# Reading the interface of a minibinder for a Myroides DUF3127 protein

The target is a DUF3127 domain-containing protein from Myroides, and the sequence used here may be just one domain of it.

Target sequence: MSRYVATVIRTFTNEQVYLEKGMRVEFVSFSPPWMDNGKVVQQAFMRVYGIDFSKGGGCSPAFIEVVEIK

Starting binder, a 91-residue miniprotein: SSEKSVVVINIDGEPEDLSEKVKKVIELILKVASLFEGTGKKVEVEIEVNGNEIQATIKADSRVVFVQLDADEMEEEDLEELVEFLKEFLA

The predicted pose of the binder on its target:
Amino acid sequence: MSRYVATVIRTFTNEQVYLEKGMRVEFVSFSPPWMDNGKVVQQAFMRVYGIDFSKGGGCSPAFIEVVEIK
Amino acid sequence: SSEKSVVVINIDGEPEDLSEKVKKVIELILKVASLFEGTGKKVEVEIEVNGNEIQATIKADSRVVFVQLDADEMEEEDLEELVEFLKEFLA
């Protein structure tokens, strides 16, 4: 079980998604963060910010940096 | 009512179909959260269960953490880590 902080490093905006640089979520996961197309990262942003990536995209390492913390 | 704690549990499917391991994990999360009732913190726990996948959003005042677990992948050591993490987060 590992703790992570996901930080938006590049703004991504379309009609479905508003992902602003500097947004942060903390999450705990047993799986690697980007496994299954970043499922846990998508869920974390949905639960914390209400962002739904399923139609608009944007949940990828190009826009979101994930760092493991102790 | 000086305590503002809220617990919401959403189960996708029949509650009787939950494995004993899923039930134990949910019970542990709620038990730890209850230890902090009366501390003056507003604690909110939302748990969503889909089969063996457990998704918990835990809010303590202004702090929020998302926890995603697979109950079938958890061993006793993982359960102890979860409890210790939750106590640290809620403290």

The site on the target spans a strand from Arg24 to Val28, the loop residue Phe30, a helical face from Val40 to Val48, and the N-terminal Met1 to Arg3. All structures and binding effects here are computed estimates, untested at the bench. Each mutant is compared with the reference, the best design up to that point.

## Helix 2 and the neighboring strands

What happens with E53K in binder strand 3, plus E81L and L82N in helix 2? Predicted binding is reduced. Glu53 forms a salt bridge with target Lys39, which lysine cannot keep, while Glu81 and Leu82 only graze target Met1. The mutant has no reliable modeled pose, so the cause stays open.

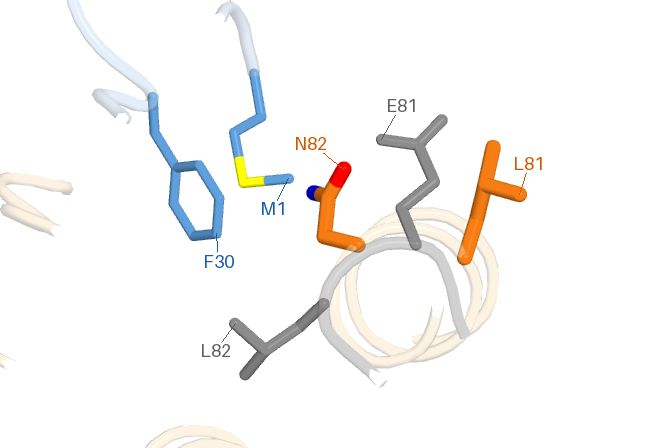
L82N and E81L near target Met1 and Phe30, with old side chains in gray, new ones in orange and target residues in blue. These views use one predicted model apiece and draw its polar contacts as dashes; the text counts only contacts that most of the models share.

How does E48Q in strand 2 fare alongside D78E and L82K? The trio comes out behind in the prediction, with no dependable pose. Glutamine removes the charge that pairs with target Arg47, and glutamate lengthens a side chain resting on target Phe30. Lysine at the barely exposed-to-target position 82 might instead disturb the binder's own packing.

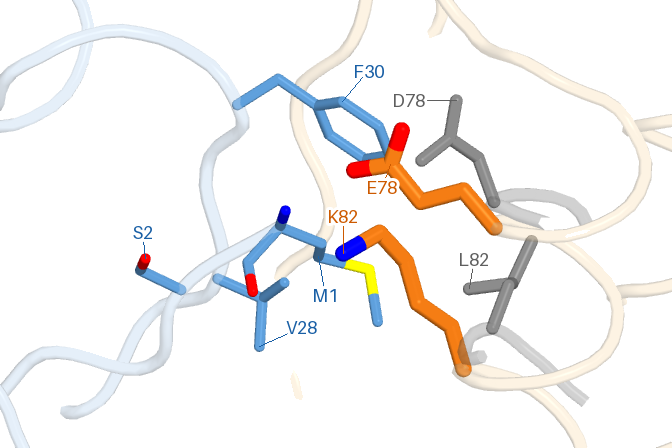
L82K and D78E, laid onto the earlier design's pose, with target Met1, Ser2, Val28 and Phe30.

What about V65R and F66E, side by side in strand 4? They are predicted to destabilize the complex. Val65 lies against target Glu26, and Phe66 nestles among target Phe27, Gln43, Ala44 and Arg47. No clear pose emerges, but swapping that ring for a carboxylate plausibly sacrifices nonpolar packing.

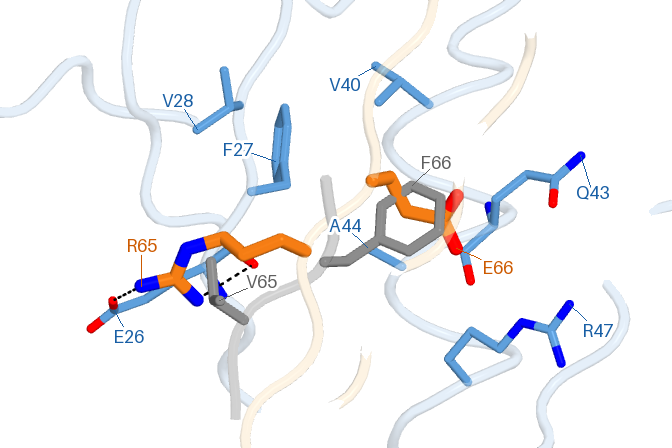
F66E and V65R with target Glu26, Phe27, Val28 and Arg47.

Does the binder take to the rings of V65H and D78W? The calculation disfavors them. Both enlarge side chains that already touch the target, at Glu26 and Phe30 respectively. Crowding is possible, though the mutant's placement is too uncertain to show it.

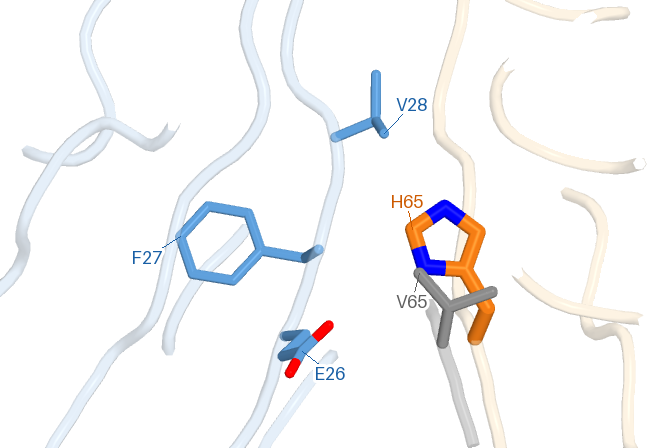
V65H beside target Glu26, Phe27 and Val28.

What follows from L69K in strand 4 and F85H in helix 2? The pair is predicted to diminish binding, and the model settles on no pose. Leu69 covers target Phe30, while Phe85 leans on target Arg3 and Val28. More polar replacements probably suit these oily contacts less well.

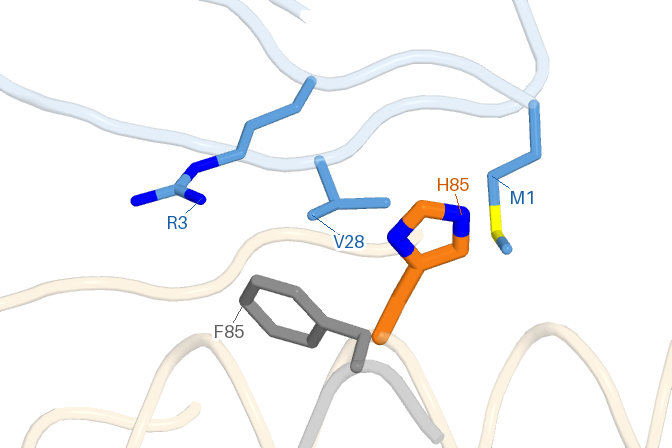
F85H with target Met1, Arg3 and Val28.

And if E48Q is paired with F85L? This mutant falls behind in the prediction, without a trustworthy pose. It gives up both the charge facing target Arg47 and the ring over target Arg3 and Val28. Leucine is hydrophobic, but may lack the breadth of phenylalanine.

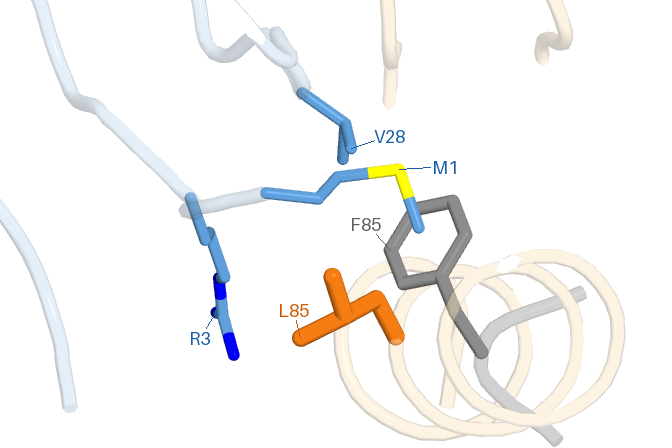
F85L with target Met1, Arg3 and Val28.

How do V65Q and L69K do together? Predicted binding drops. Polar side chains replace the nonpolar ones against target Glu26 and Phe30, which may loosen strand 4. With the pose unresolved, neither substitution can be singled out.

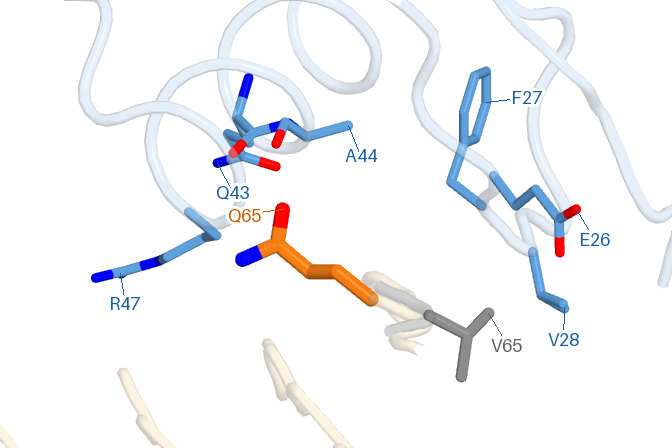
V65Q, laid onto the earlier design's pose, with target Glu26, Phe27, Val28 and Arg47.

## Strand 3 and the target helix

What does K59R do on its own in strand 3? It is predicted to stabilize the complex. Lys59 has no lasting contact with the target, whereas arginine hydrogen-bonds to the backbone of target Arg47, and binder Val64 now packs against target Val48. The guanidinium group likely helps by reaching further and offering more hydrogen-bond donors. This mutant becomes the reference.

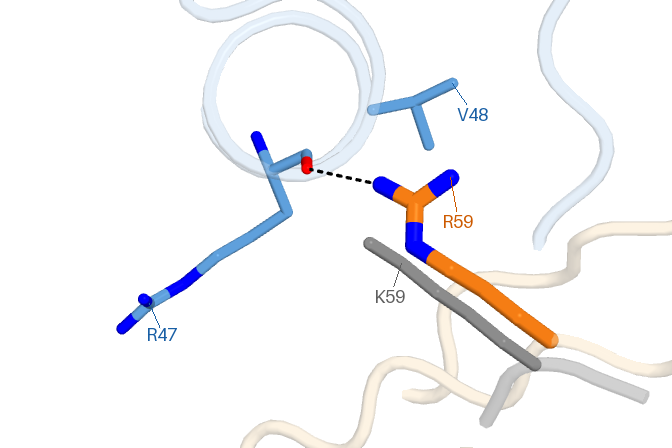
K59R beside target Arg47 and Val48.

Where do Q55S and F85L leave the new reference? The mutant comes out far behind it in the prediction, with no credible pose. Serine is probably too short to keep Gln55's hydrogen bond to target Arg47, and the ring at binder position 85 is again missing.

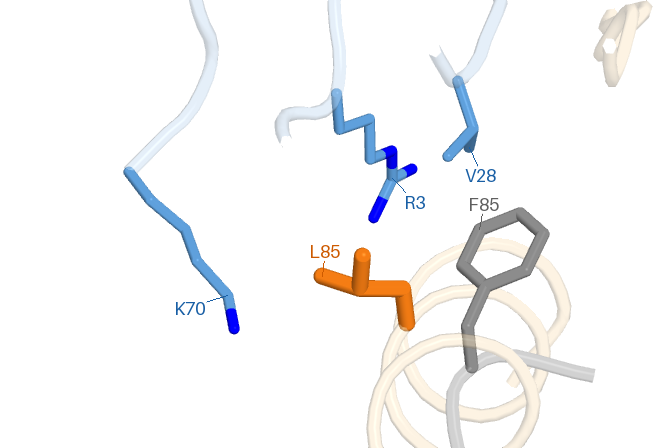
F85L with target Arg3, Val28 and Lys70.

What if F85L is combined with R59I? The calculation strongly disfavors it and cannot place the binder reliably. An isoleucine side chain cannot hydrogen-bond to the backbone of target Arg47. Every mutant carrying F85L has trailed, which casts suspicion on it, although it never appears alone.

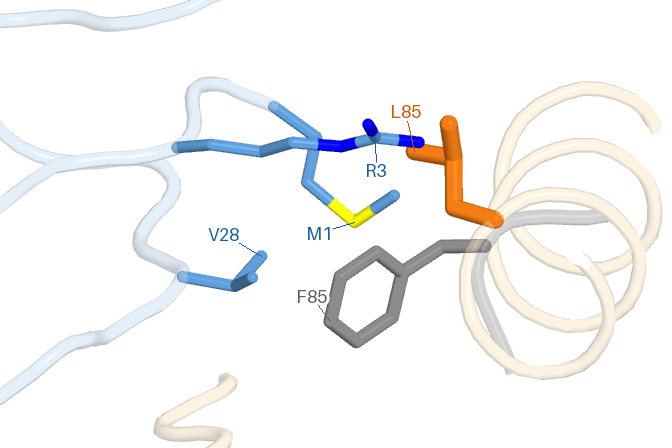
F85L, laid onto the earlier design's pose, with target Met1, Arg3 and Val28.

## Along the target's strand and N-terminus

Do I11V in strand 1 and V65L in strand 4 make a difference? Together they are predicted to boost binding. Binder position 11 makes no steady target contact either way, but Leu65 reaches target Phe27 as well as Glu26. Binder Arg63 gains a salt bridge to target Glu26, and binder Leu69 and Phe85 pick up target Met1. Extra nonpolar reach is a reasonable explanation, though I11V could act through the fold. Both carry forward.

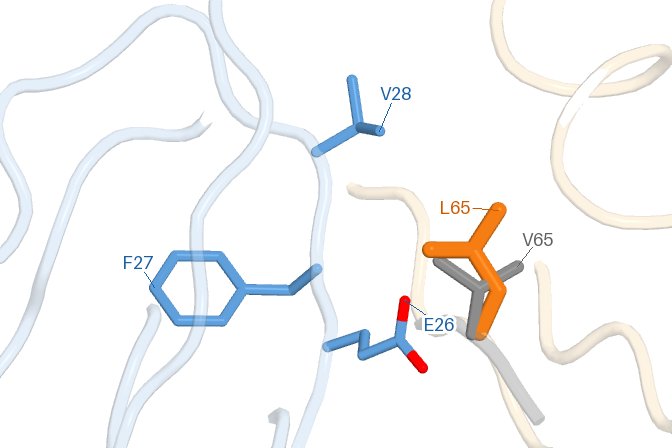
V65L against target Glu26, Phe27 and Val28.

What comes of replacing two glutamates, through E48I and E81K? The mutant comes out ahead in the prediction, and both substitutions join the reference. Ile48 only brushes target Arg47, where glutamate made a salt bridge, and Lys81 has less contact with target Met1 than Glu81 did. Binder Leu69 also loses that methionine, while binder Glu53 gains a hydrogen bond to target Gln43. These contacts do not explain the gain, but the salt bridge from position 48 appears dispensable.

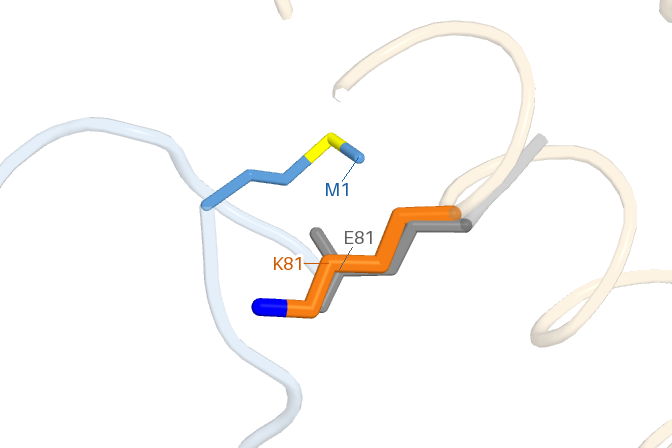
E81K next to target Met1.

## Across strands 3 and 4 and helix 2

How does the binder respond to Q55Y, T57P and V67R? Predicted binding is sharply reduced, and no pose is secure. Tyrosine replaces a hydrogen-bond partner of target Arg47, and arginine puts a charge where Val67 meets target Val28. Thr57 hardly meets the target, but proline could disrupt the binder's sheet.

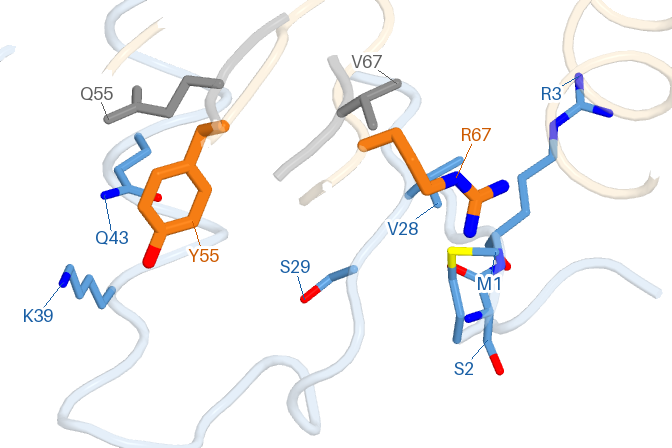
Q55Y and V67R, laid onto the earlier design's pose, with target Arg3, Val28, Lys39 and Gln43.

What is the effect of E53K with Q68A and the loop substitution D61G? Predicted binding is essentially unchanged, so the reference stays. Lys53 loses the links to target Lys39 and Gln43. Ala68 keeps its backbone hydrogen bonding to target Val28 but lets go of target Val40, and binder position 61 remains without steady contact. The lost contacts seem to matter little, unless the substitutions offset one another.

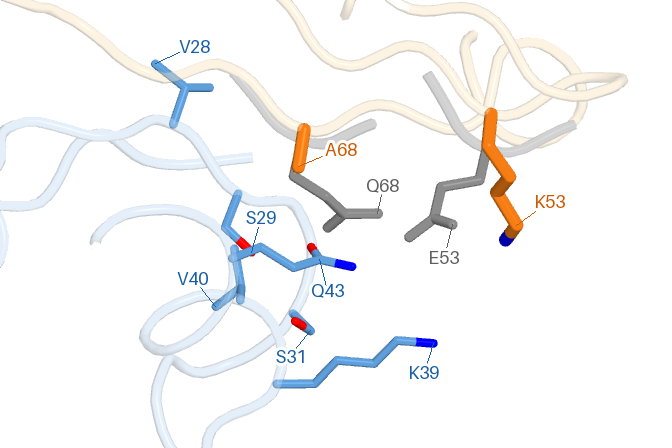
Q68A and E53K with target Val28, Lys39, Val40 and Gln43.

Does F85Y alone shift anything? The prediction comes out about level, and the substitution is not kept. Tyrosine preserves the packing on target Met1, Ser2, Arg3 and Val28 and adds a hydrogen bond to the Met1 backbone. The six-membered ring seems to be what counts, since the hydroxyl brings no clear benefit.

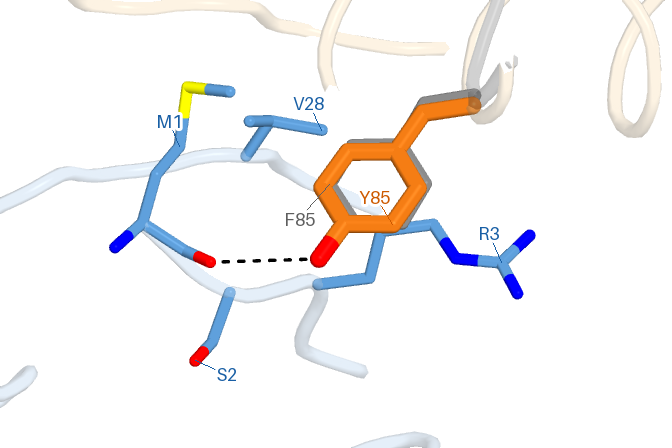
F85Y with target Met1, Ser2, Arg3 and Val28.

What about Q68E with L82I? This pair is disfavored by the calculation. Glu68 retains glutamine's contacts with target Val28 and Val40, and Ile82 packs more closely on target Met1 than leucine did. The contacts offer no explanation, though a charge beside a valine or a branched residue within a helix could carry a cost.

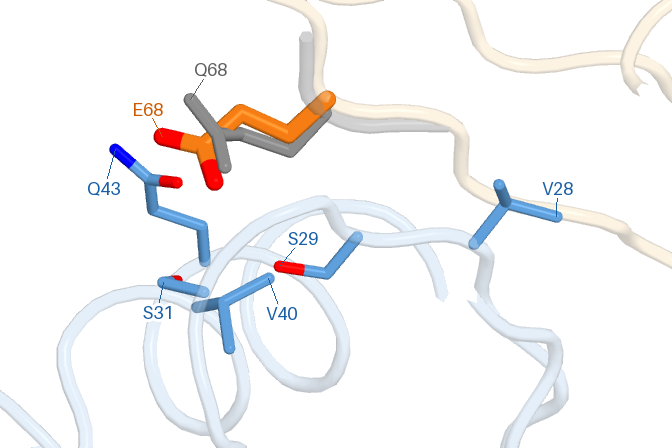
Q68E with target Val28, Ser29, Val40 and Gln43.

How much does F66R matter by itself? It is predicted to destabilize the complex severely, leaving no convincing pose. Phe66 pairs its backbone with target Glu26 and Val28 while its ring fits between the target's strand and helix. Arginine would also put a positive charge near target Arg47, but the earlier setback with F66E suggests that losing the ring is the shared problem.

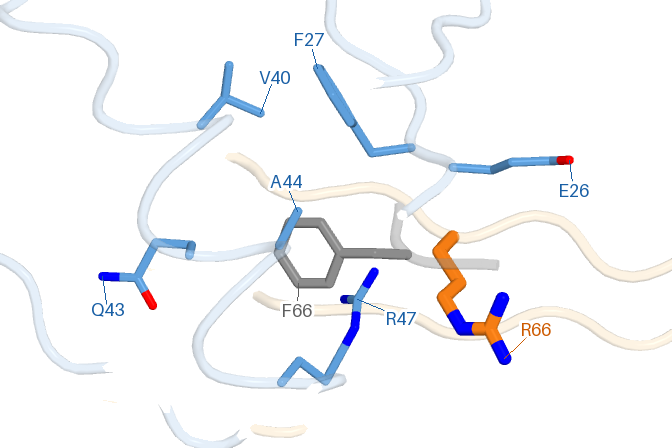
F66R with target Phe27, Gln43, Ala44 and Arg47.

What do Q55E and Q68P add up to? Predicted binding stays about the same, and the reference stands. Glu55 turns the hydrogen bond with target Arg47 into a salt bridge. Proline, lacking a backbone NH, loses the pairing with target Val28 and only skims the nearby surface. Hydrogen bonds from binder Glu53 and Arg59 also disappear, so gains and losses may cancel.

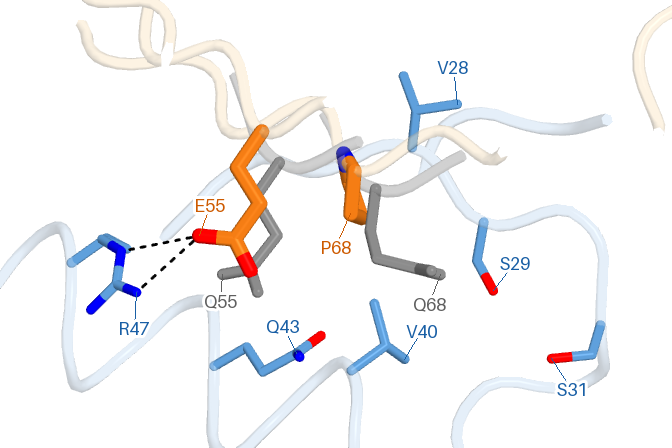
Q68P and Q55E with target Val28, Val40, Gln43 and Arg47.

And when V64A in strand 4 joins Q55E and Q68P? Predicted binding is improved, and all three are kept. Since the other two were neutral together, V64A makes the difference in this background. Ala64 still touches target Val48 and adds backbone hydrogen bonding to target Glu26, perhaps because a smaller side chain lets the strands approach. Binder Leu65 and Phe85 gain contacts with target Arg3, and binder Phe89 with target Glu26. Binder Glu53 loses its bond to target Gln43, and binder Glu88 its salt bridge to target Arg3.

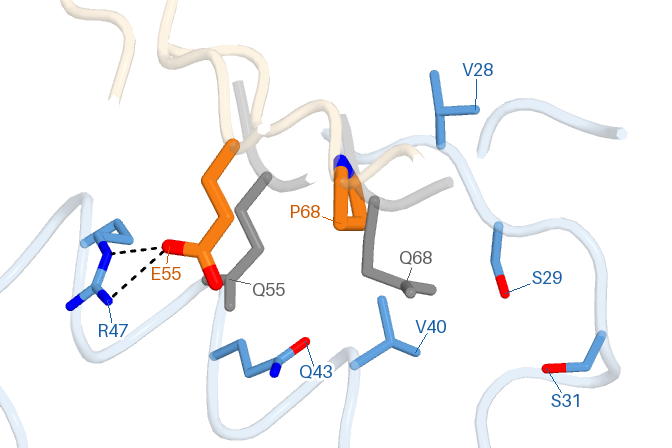
Q68P and Q55E with target Val28, Ser29, Val40 and Arg47.

## The whole interface

That mutant is the best overall, carrying I11V, E48I, Q55E, K59R, V64A, V65L, Q68P and E81K. It comes out far ahead of the starting design in the prediction, with a confidently modeled interface.

Final binder: SSEKSVVVINVDGEPEDLSEKVKKVIELILKVASLFEGTGKKVEVEIIVNGNEIEATIRADSRALFVPLDADEMEEEDLEKLVEFLKEFLA

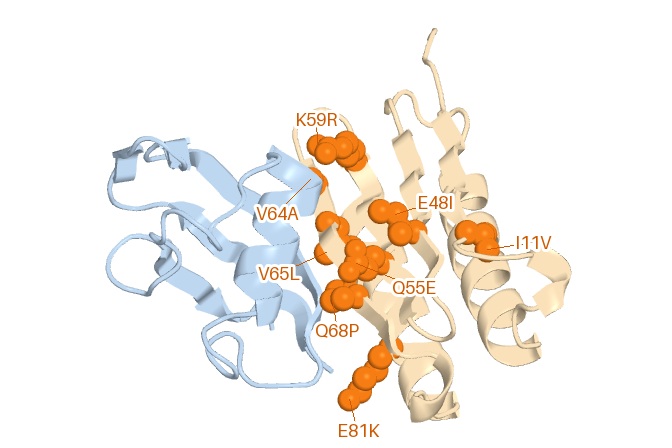
The final complex, with the target in pale blue, the binder in pale orange and side chains that differ from the start as orange spheres.

The predictions favor a binder strand that pairs with target Glu26 and Val28 through its backbone, anchored by Phe66. Around that anchor they favor a small residue at binder position 64, leucine at 65, and nonpolar Val67 and Leu69 against target Val28 and Phe30. Binder position 85 does best with phenylalanine or tyrosine over the target's N-terminus.

The favored polar contacts are binder Arg59 to the backbone of target Arg47 and Val48, glutamine or glutamate at 55 facing target Arg47, and binder Arg63 to target Glu26. Positions 48, 53 and 68 look more forgiving.

The clearest thing to avoid is a charge in place of Phe66. On evidence from combined substitutions only, the predictions also discourage polar residues at binder positions 65, 67 and 69, smaller side chains at 85, and replacing Leu82.